The target is a bacterial BrnT family toxin.

Target sequence: MEITEFEWDDNNIEHIAKHSVSSDEIEEVAFDDDPWIRKGRKDTRYMLGYTIAGRYLFVVYVLKDKGTARVITSMDMDEKTRKLYKRRGK

Starting nanobody sequence: QLQLVESGGGLVQAGGSLRLSCTASGSLSSTGWFRQGPGKEREFVAYIYSDGGSIYYADSVKGRFTISRDNAKNTLYLQMNSLKSEDTAVYYCAAKYSRGGYSRFVWGKGTRVTVSS

Folding the sequences together gives this model.
């Protein structure tokens, strides 16, 4: 499933800012033709990828109707996750 | 309702230069160039953030390509020098579009660049 847009308000912008992540960085991860999407807990999904500046992010979101994504949280990948991501499908 | 139209593609010999343009129907925020080569996935080429000072390039094009913008004309440029056959691709411009608490990326239709040896 492709994300077509993101829903942002002060609440989720401020929440990801606690991990020093900006909305722009999350959108850059989705911008890549090959983000790694995994099923999360309940109705959430995980998006793993890297920003244009090369920062590796783990993103938790809920996918709404018509490909609108609402980000719940995001943070830097830990080293183990980053290594797994780099070797995916290769 | 942002619309993006690329131009400037064509056939060029290896080592040559080409300048791509992307004209937007409105003001540009963060914007950049992407490309898709034959049988490949689309890849990042160059990006310029809305602050005007943050510019990033893919390693494969650093030193050869230059991204720039003219805000008065709502136009994004890509100057491509020292072209190689591996630069053959359809080049797309993309820009961030935000409205009413929602944001998305808008893509142009692409312009084809073919580099012959």
């Amino acid at each position: 499933m492709e994300i077509t847009e993101f829903e942002w308000d002060d609440n989720n912008i401020e929440h990801i800012a606690k991990h020093s992540v900006s909305s722009d960085e999350i959108e850059e991860v989705a911008f890549d033709d090959d983000p790694w999407i995994r099923k999360g807990r309940k109705d959430t999904r995980y998006m793993l990828g890297y920003t244009i500046a090369g920062r590796y992010l783990f993103v938790v979101y809920v996918l709404k109707d018509k490909g609108t994504a609402r980000v719940i949280t995001s943070m830097d990948m830990d080293e183990k996750t980053r290594k797994l991501y780099k070797r995916r499908g290769k | 309702q942002l619309q993006l139209v690329e131009s400037g593609g064509g056939l060029v010999q290896a080592g040559g230069s080409l300048r791509l343009s992307c004209t937007a129907s409105g003001s540009l925020s963060s914007t950049g160039w992407f490309r898709q080569g034959p049988g490949k996935e689309r890849e990042f080429v160059a990006y310029i953030y809305s602050d005007g000072g943050s510019i990033y390039y893919a390693d494969s094009v650093k030193g050869r390509f230059t991204i720039s913008r003219d805000n008065a004309k709502n136009t994004l440029y890509l100057q491509m020098n020292s072209l190689k056959s591996e630069d053959t691709a359809v080049y797309y411009c993309a820009a961030k579009y935000s409205r009413g608490g929602y944001s998305r990326f808008v893509w142009g239709k692409g312009t084809r660049v073919t580099v012959s040896s």

All structures and outcomes here are computed predictions, and none is confirmed by experiment.

The first round changes the binder's serine 103 (numbered sequentially along the chain) to asparagine, and the design ranks lower than the starting one. Ser103 makes a main-chain hydrogen bond with the backbone of target Phe6 and also bonds to target Glu27. With asparagine the nanobody cannot be placed reliably, perhaps because the longer side chain fits poorly where the two backbones meet. The starting design remains the running best.

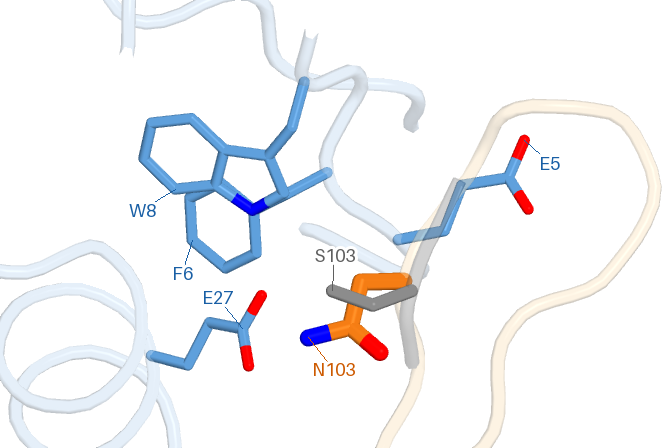
Serine 103 to asparagine is overlaid on the earlier pose, with the old side chain gray, the new one orange, and target Glu5, Phe6, Trp8 and Glu27 blue. These views use one predicted model apiece and draw its polar contacts as dashes; the text goes by what most predictions agree on, which may be fewer bonds.

Changing binder tyrosine 49 to arginine improves the modelled interface. The tyrosine lies against target Glu28 and hydrogen bonds to it, whereas the arginine forms a salt bridge with the same residue. A positive charge probably suits this acidic helical surface better than a neutral hydroxyl does. Arg49 is carried forward.

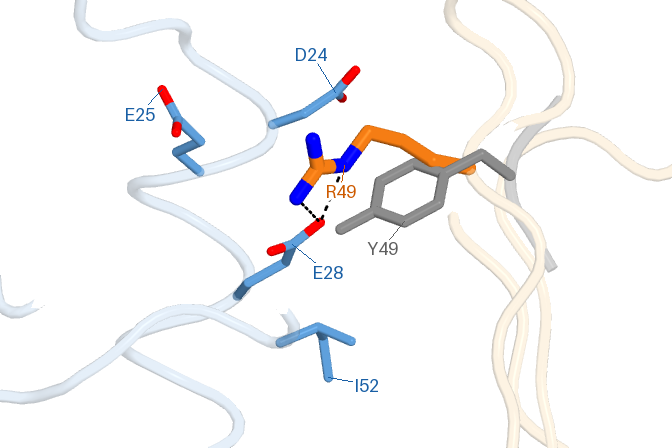
Tyrosine 49 to arginine is shown with target Asp24, Glu25, Glu28 and Ile52.

Next, binder tyrosine 47 goes to lysine, and the variant ranks far below the running best. The tyrosine ring rests against target Phe31 and Ile52, a hydrophobic patch among the acidic residues. Lysine gives no trustworthy pose, which suggests that a thin, charged chain cannot stand in for the broad ring. Tyr47 stays.

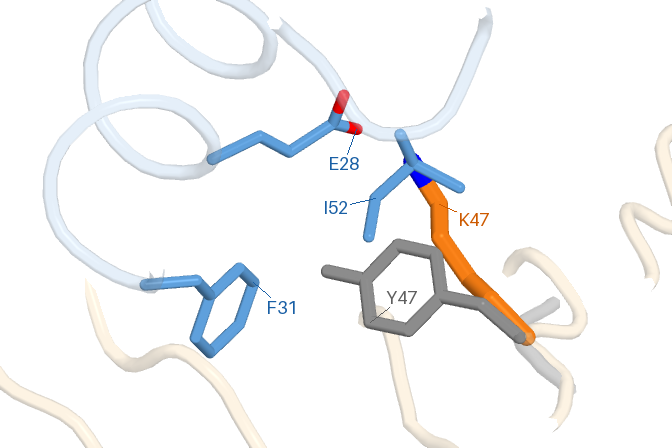
Tyrosine 47 to lysine is superimposed on the earlier pose beside target Glu28, Phe31 and Ile52.

With aspartate 51 changed to arginine, the nanobody is predicted to bind more weakly. Asp51 has no consistent partner on the target, and the arginine only grazes target Asp24. Trading a negative charge for a positive one might seem helpful near an acidic surface, but no salt bridge forms. The contacts do not explain the loss, and the replacement is dropped.

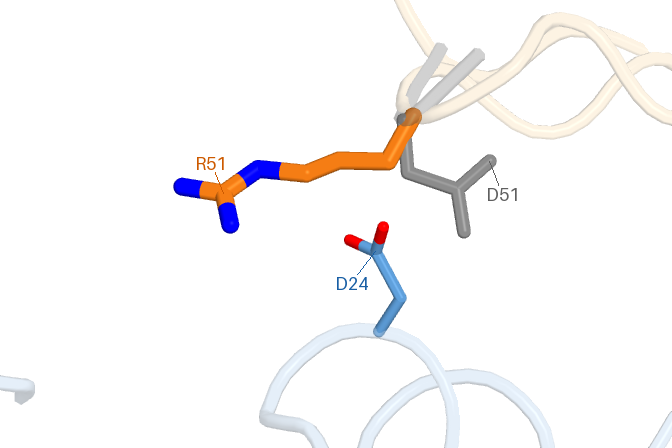
Aspartate 51 to arginine is shown near target Asp24.

The replacement of binder phenylalanine 105 with arginine ranks higher. Phe105 sits against target Glu27 and Phe31; the arginine keeps the Phe31 contact and adds a salt bridge to target Asp32. Nearby, binder Phe34 moves its contact from Phe31 to Asp32. The gain plausibly comes from arginine's ability to lie along an aromatic ring while pairing with a carboxylate. The running best now carries Arg49 and Arg105.

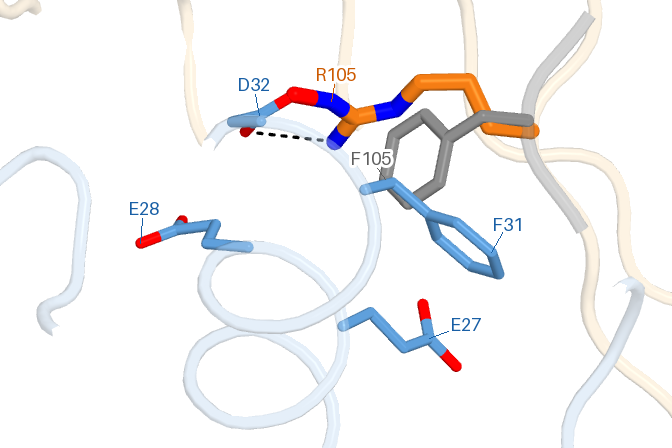
Phenylalanine 105 to arginine appears with target Glu27, Glu28, Phe31 and Asp32.

Tyrosine 47 to lysine comes up again on this updated binder, and it ranks far worse here too. The ring now leans on target Ile52 alone, yet the lysine variant still has no dependable placement. The need for tyrosine therefore seems to go beyond its earlier contact with target Phe31, and it is retained.

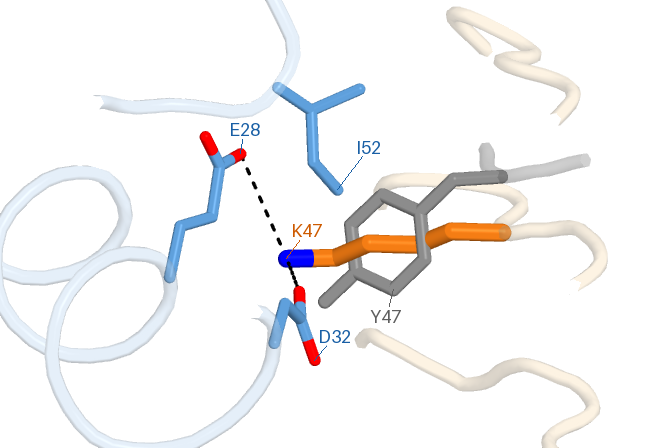
Tyrosine 47 to lysine is drawn with target Glu28, Asp32 and Ile52.

When binder serine 30 changes to tyrosine, the modelled interface deteriorates sharply. The serine only brushes target Asp24, and with tyrosine the position of the nanobody becomes uncertain. A light contact need not mean spare room: the ring may crowd the target or disturb its own loop, though the contacts cannot settle this. Ser30 is kept.

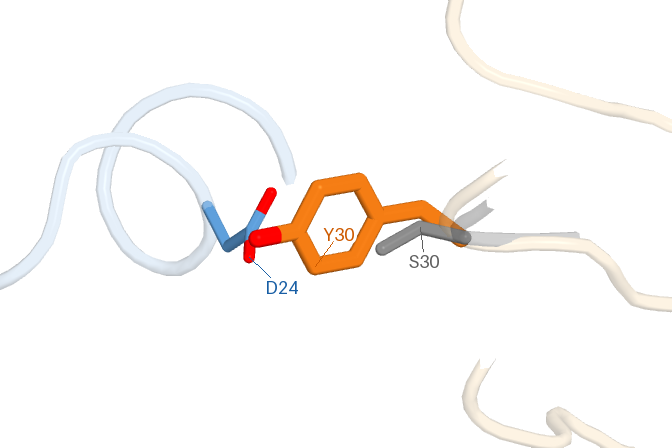
Serine 30 to tyrosine is laid onto the earlier pose next to target Asp24.

Serine 103 to isoleucine in the binder ranks far lower than the running best. Isoleucine has no hydroxyl to offer target Glu27, and its branched bulk could interfere with the backbone pairing at target Phe6. Both explanations are inferences, since the variant yields no reliable complex, and it is set aside.

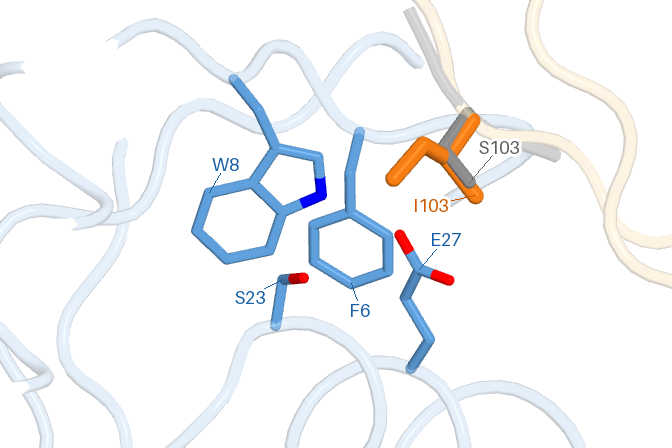
Serine 103 to isoleucine is overlaid on the earlier pose among target Phe6, Trp8, Ser23 and Glu27.

A change of binder glycine 101 to threonine gives much weaker predicted binding. Gly101 hydrogen bonds to target Trp8, backbone to backbone, and threonine preserves that bond, so the contacts do not account for the drop. One possibility is that a side chain branching so close to the main chain strains the loop. Glycine remains.

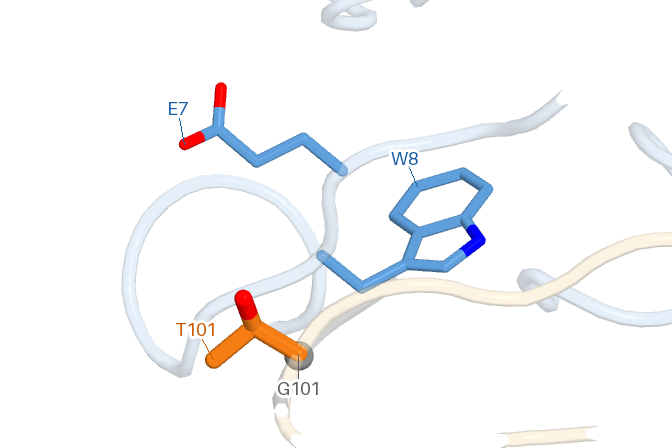
Glycine 101 to threonine is shown beside target Glu7 and Trp8.

The next round takes binder serine 103 to tyrosine, and the design ranks far worse. Where serine bonds to target Phe6 and Glu27, tyrosine leaves no credible docking arrangement. A hydroxyl alone is apparently not enough. Asparagine, isoleucine and tyrosine differ in chemistry but are all larger than serine, which points to limited space. The running best keeps Ser103.

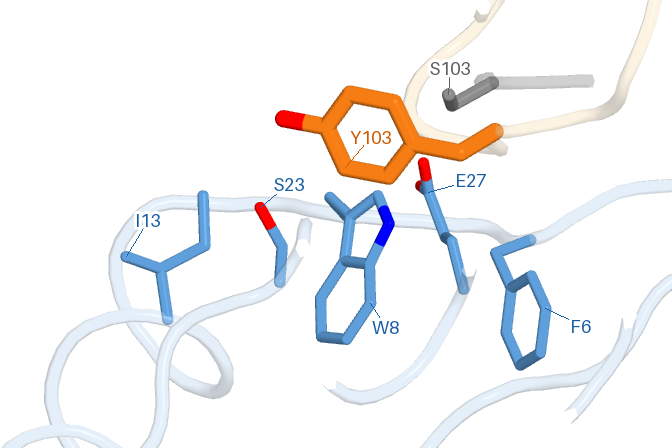
Serine 103 to tyrosine is superimposed on the earlier pose with target Phe6, Trp8, Ile13, Ser23 and Glu27.

Binder glycine 101 to alanine leaves the ranking essentially unchanged. The main-chain bond to target Trp8 persists, as it does with threonine. The position thus appears to accept a methyl group while resisting a larger, branched side chain. Alanine brings no clear advantage and is not carried forward.

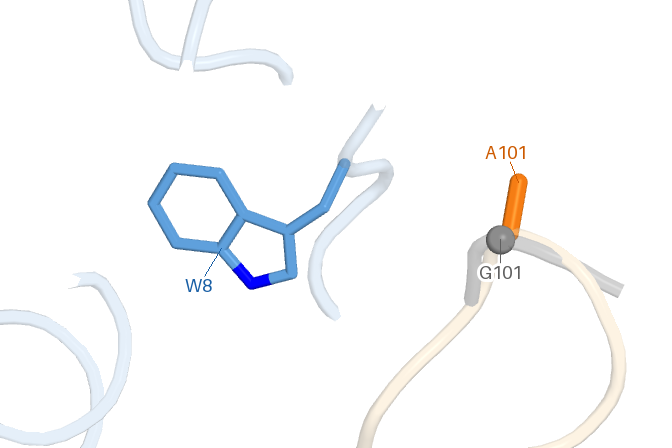
Glycine 101 to alanine is drawn next to target Trp8.

With lysine 96 changed to asparagine, the nanobody is predicted to bind more tightly. Lys96 forms salt bridges with target Asp24 and Glu27, which give way to a hydrogen bond from Asn96 to Glu27, while binder Tyr47 gains packing against target Glu28. Salt bridges do not always repay the cost of stripping water from a charge, and the shorter, neutral residue may also let its neighbours settle more closely. Asn96 joins Arg49 and Arg105 in the running best.

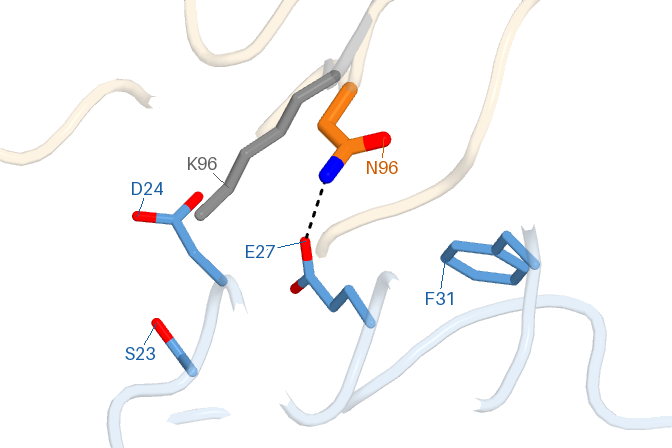
Lysine 96 to asparagine appears with target Ser23, Asp24, Glu27 and Phe31.

Changing binder arginine 105 to lysine makes the design rank far lower. Like arginine, the lysine touches target Phe31 and forms a salt bridge with target Asp32, so the contacts alone offer no explanation. Arginine's flat guanidinium group may cover the ring and engage the carboxylate better than a compact amine can. Arg105 stays.

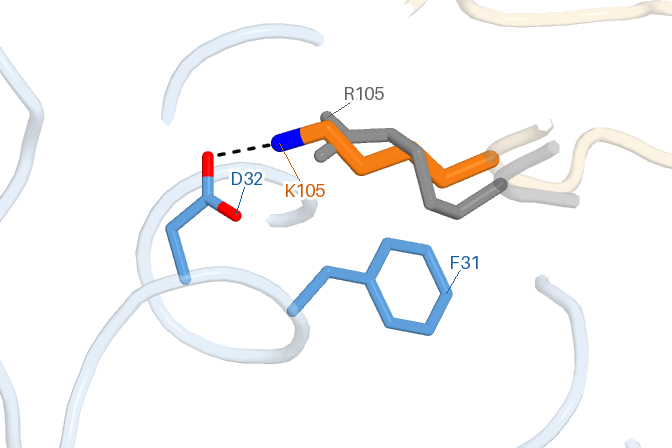
Arginine 105 to lysine is shown with target Phe31 and Asp32.

Binder tyrosine 102 to glutamine causes the modelled interface to deteriorate badly. The tyrosine lies across Glu5, Glu7 and Thr68 on the target's strands. Glutamine holds no lasting contact with the target, and the nanobody shifts its pose. The ring probably helps seat the loop on this surface, and it is retained.

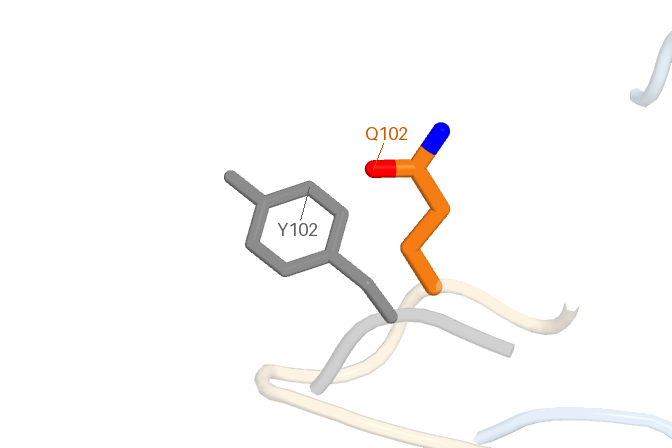
Tyrosine 102 to glutamine is shown with the old binder laid onto the new pose and no target residue drawn.

Tyrosine 47 to arginine in the binder ranks far worse. In the running best, Tyr47 contacts target Glu28 and Ile52. The arginine instead hydrogen bonds to target Ser23 and lies against target Glu27 in a salt bridge, and binder Tyr56 also loses its contact with Ile52. Together with the lysine results, this suggests that aromatic packing around Ile52 is worth more than added charge here. The replacement is discarded.

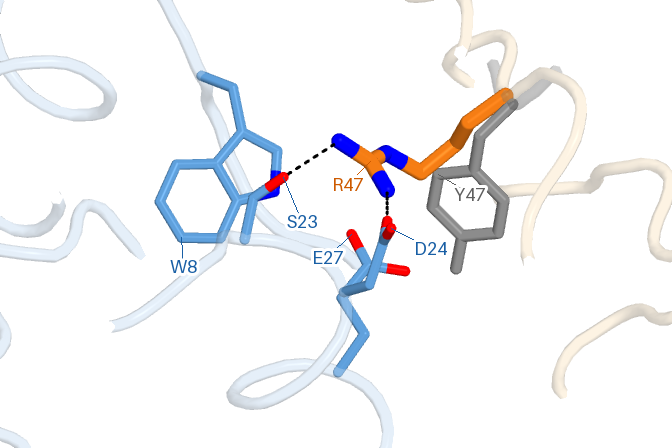
Tyrosine 47 to arginine is shown with the old binder laid onto the new pose, near target Trp8, Ser23, Asp24 and Glu27.

When binder arginine 105 goes to proline, predicted binding becomes much weaker, and no convincing pose emerges. Proline cannot form the salt bridge to target Asp32 and has little reach toward target Phe31. Its ring also restricts the backbone, which may distort the adjoining loop. The running best is unchanged.

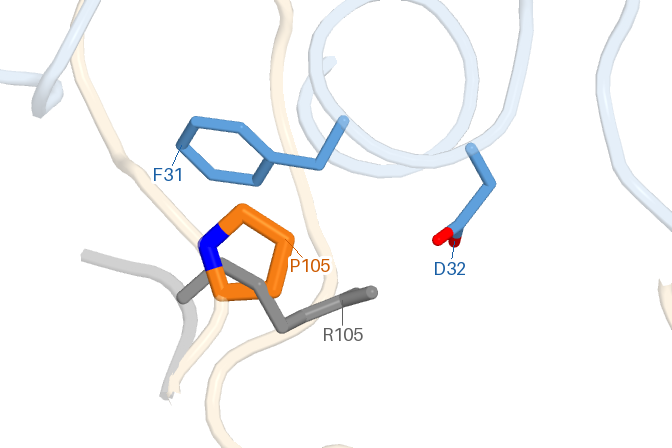
Arginine 105 to proline is overlaid on the earlier pose beside target Phe31 and Asp32.

The best design overall combines tyrosine 49 to arginine, lysine 96 to asparagine and phenylalanine 105 to arginine. It ranks far higher than the start, and its interface is predicted with confidence.

Final sequence: QLQLVESGGGLVQAGGSLRLSCTASGSLSSTGWFRQGPGKEREFVAYIRSDGGSIYYADSVKGRFTISRDNAKNTLYLQMNSLKSEDTAVYYCAANYSRGGYSRRVWGKGTRVTVSS

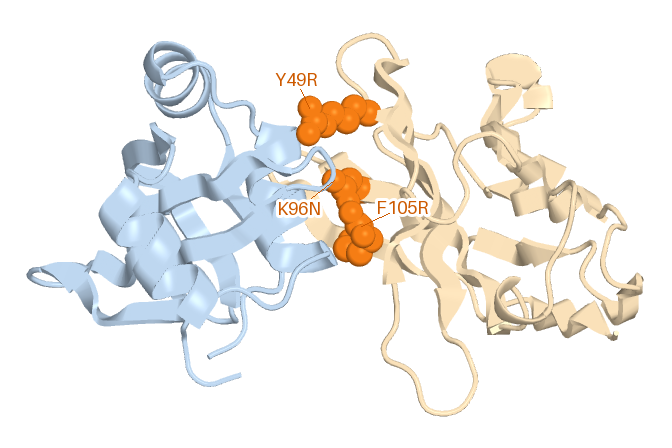
The whole final complex is shown with the target pale blue, the binder pale orange, and the changed side chains Arg49, Asn96 and Arg105 as orange spheres.

Along this target's strands, the predictions favor a binder loop that pairs backbone to backbone with target Phe6 and Trp8. That loop does best with glycine or alanine at 101, a tyrosine ring at 102 to cover target Glu5, Glu7 and Thr68, and a small serine at 103 to bond with target Glu27. On the acidic helical face, they favor binder arginine at 49 for target Glu28, arginine at 105 for target Phe31 and Asp32, and neutral asparagine at 96 for target Glu27. Target Ile52 is covered by the binder's aromatic Phe44, Tyr47 and Tyr56, of which only Tyr47 is tested.

The predictions argue against bulk at binder positions 30, 101 and 103, against giving up the rings at 47 and 102, and against lysine or proline at 105. They also discourage adding positive charge simply because the target surface is acidic: it helps at 49 and 105, where arginine forms a salt bridge while keeping an existing partner, but it hurts at 47 and 51, and position 96 ranks better with asparagine than with lysine.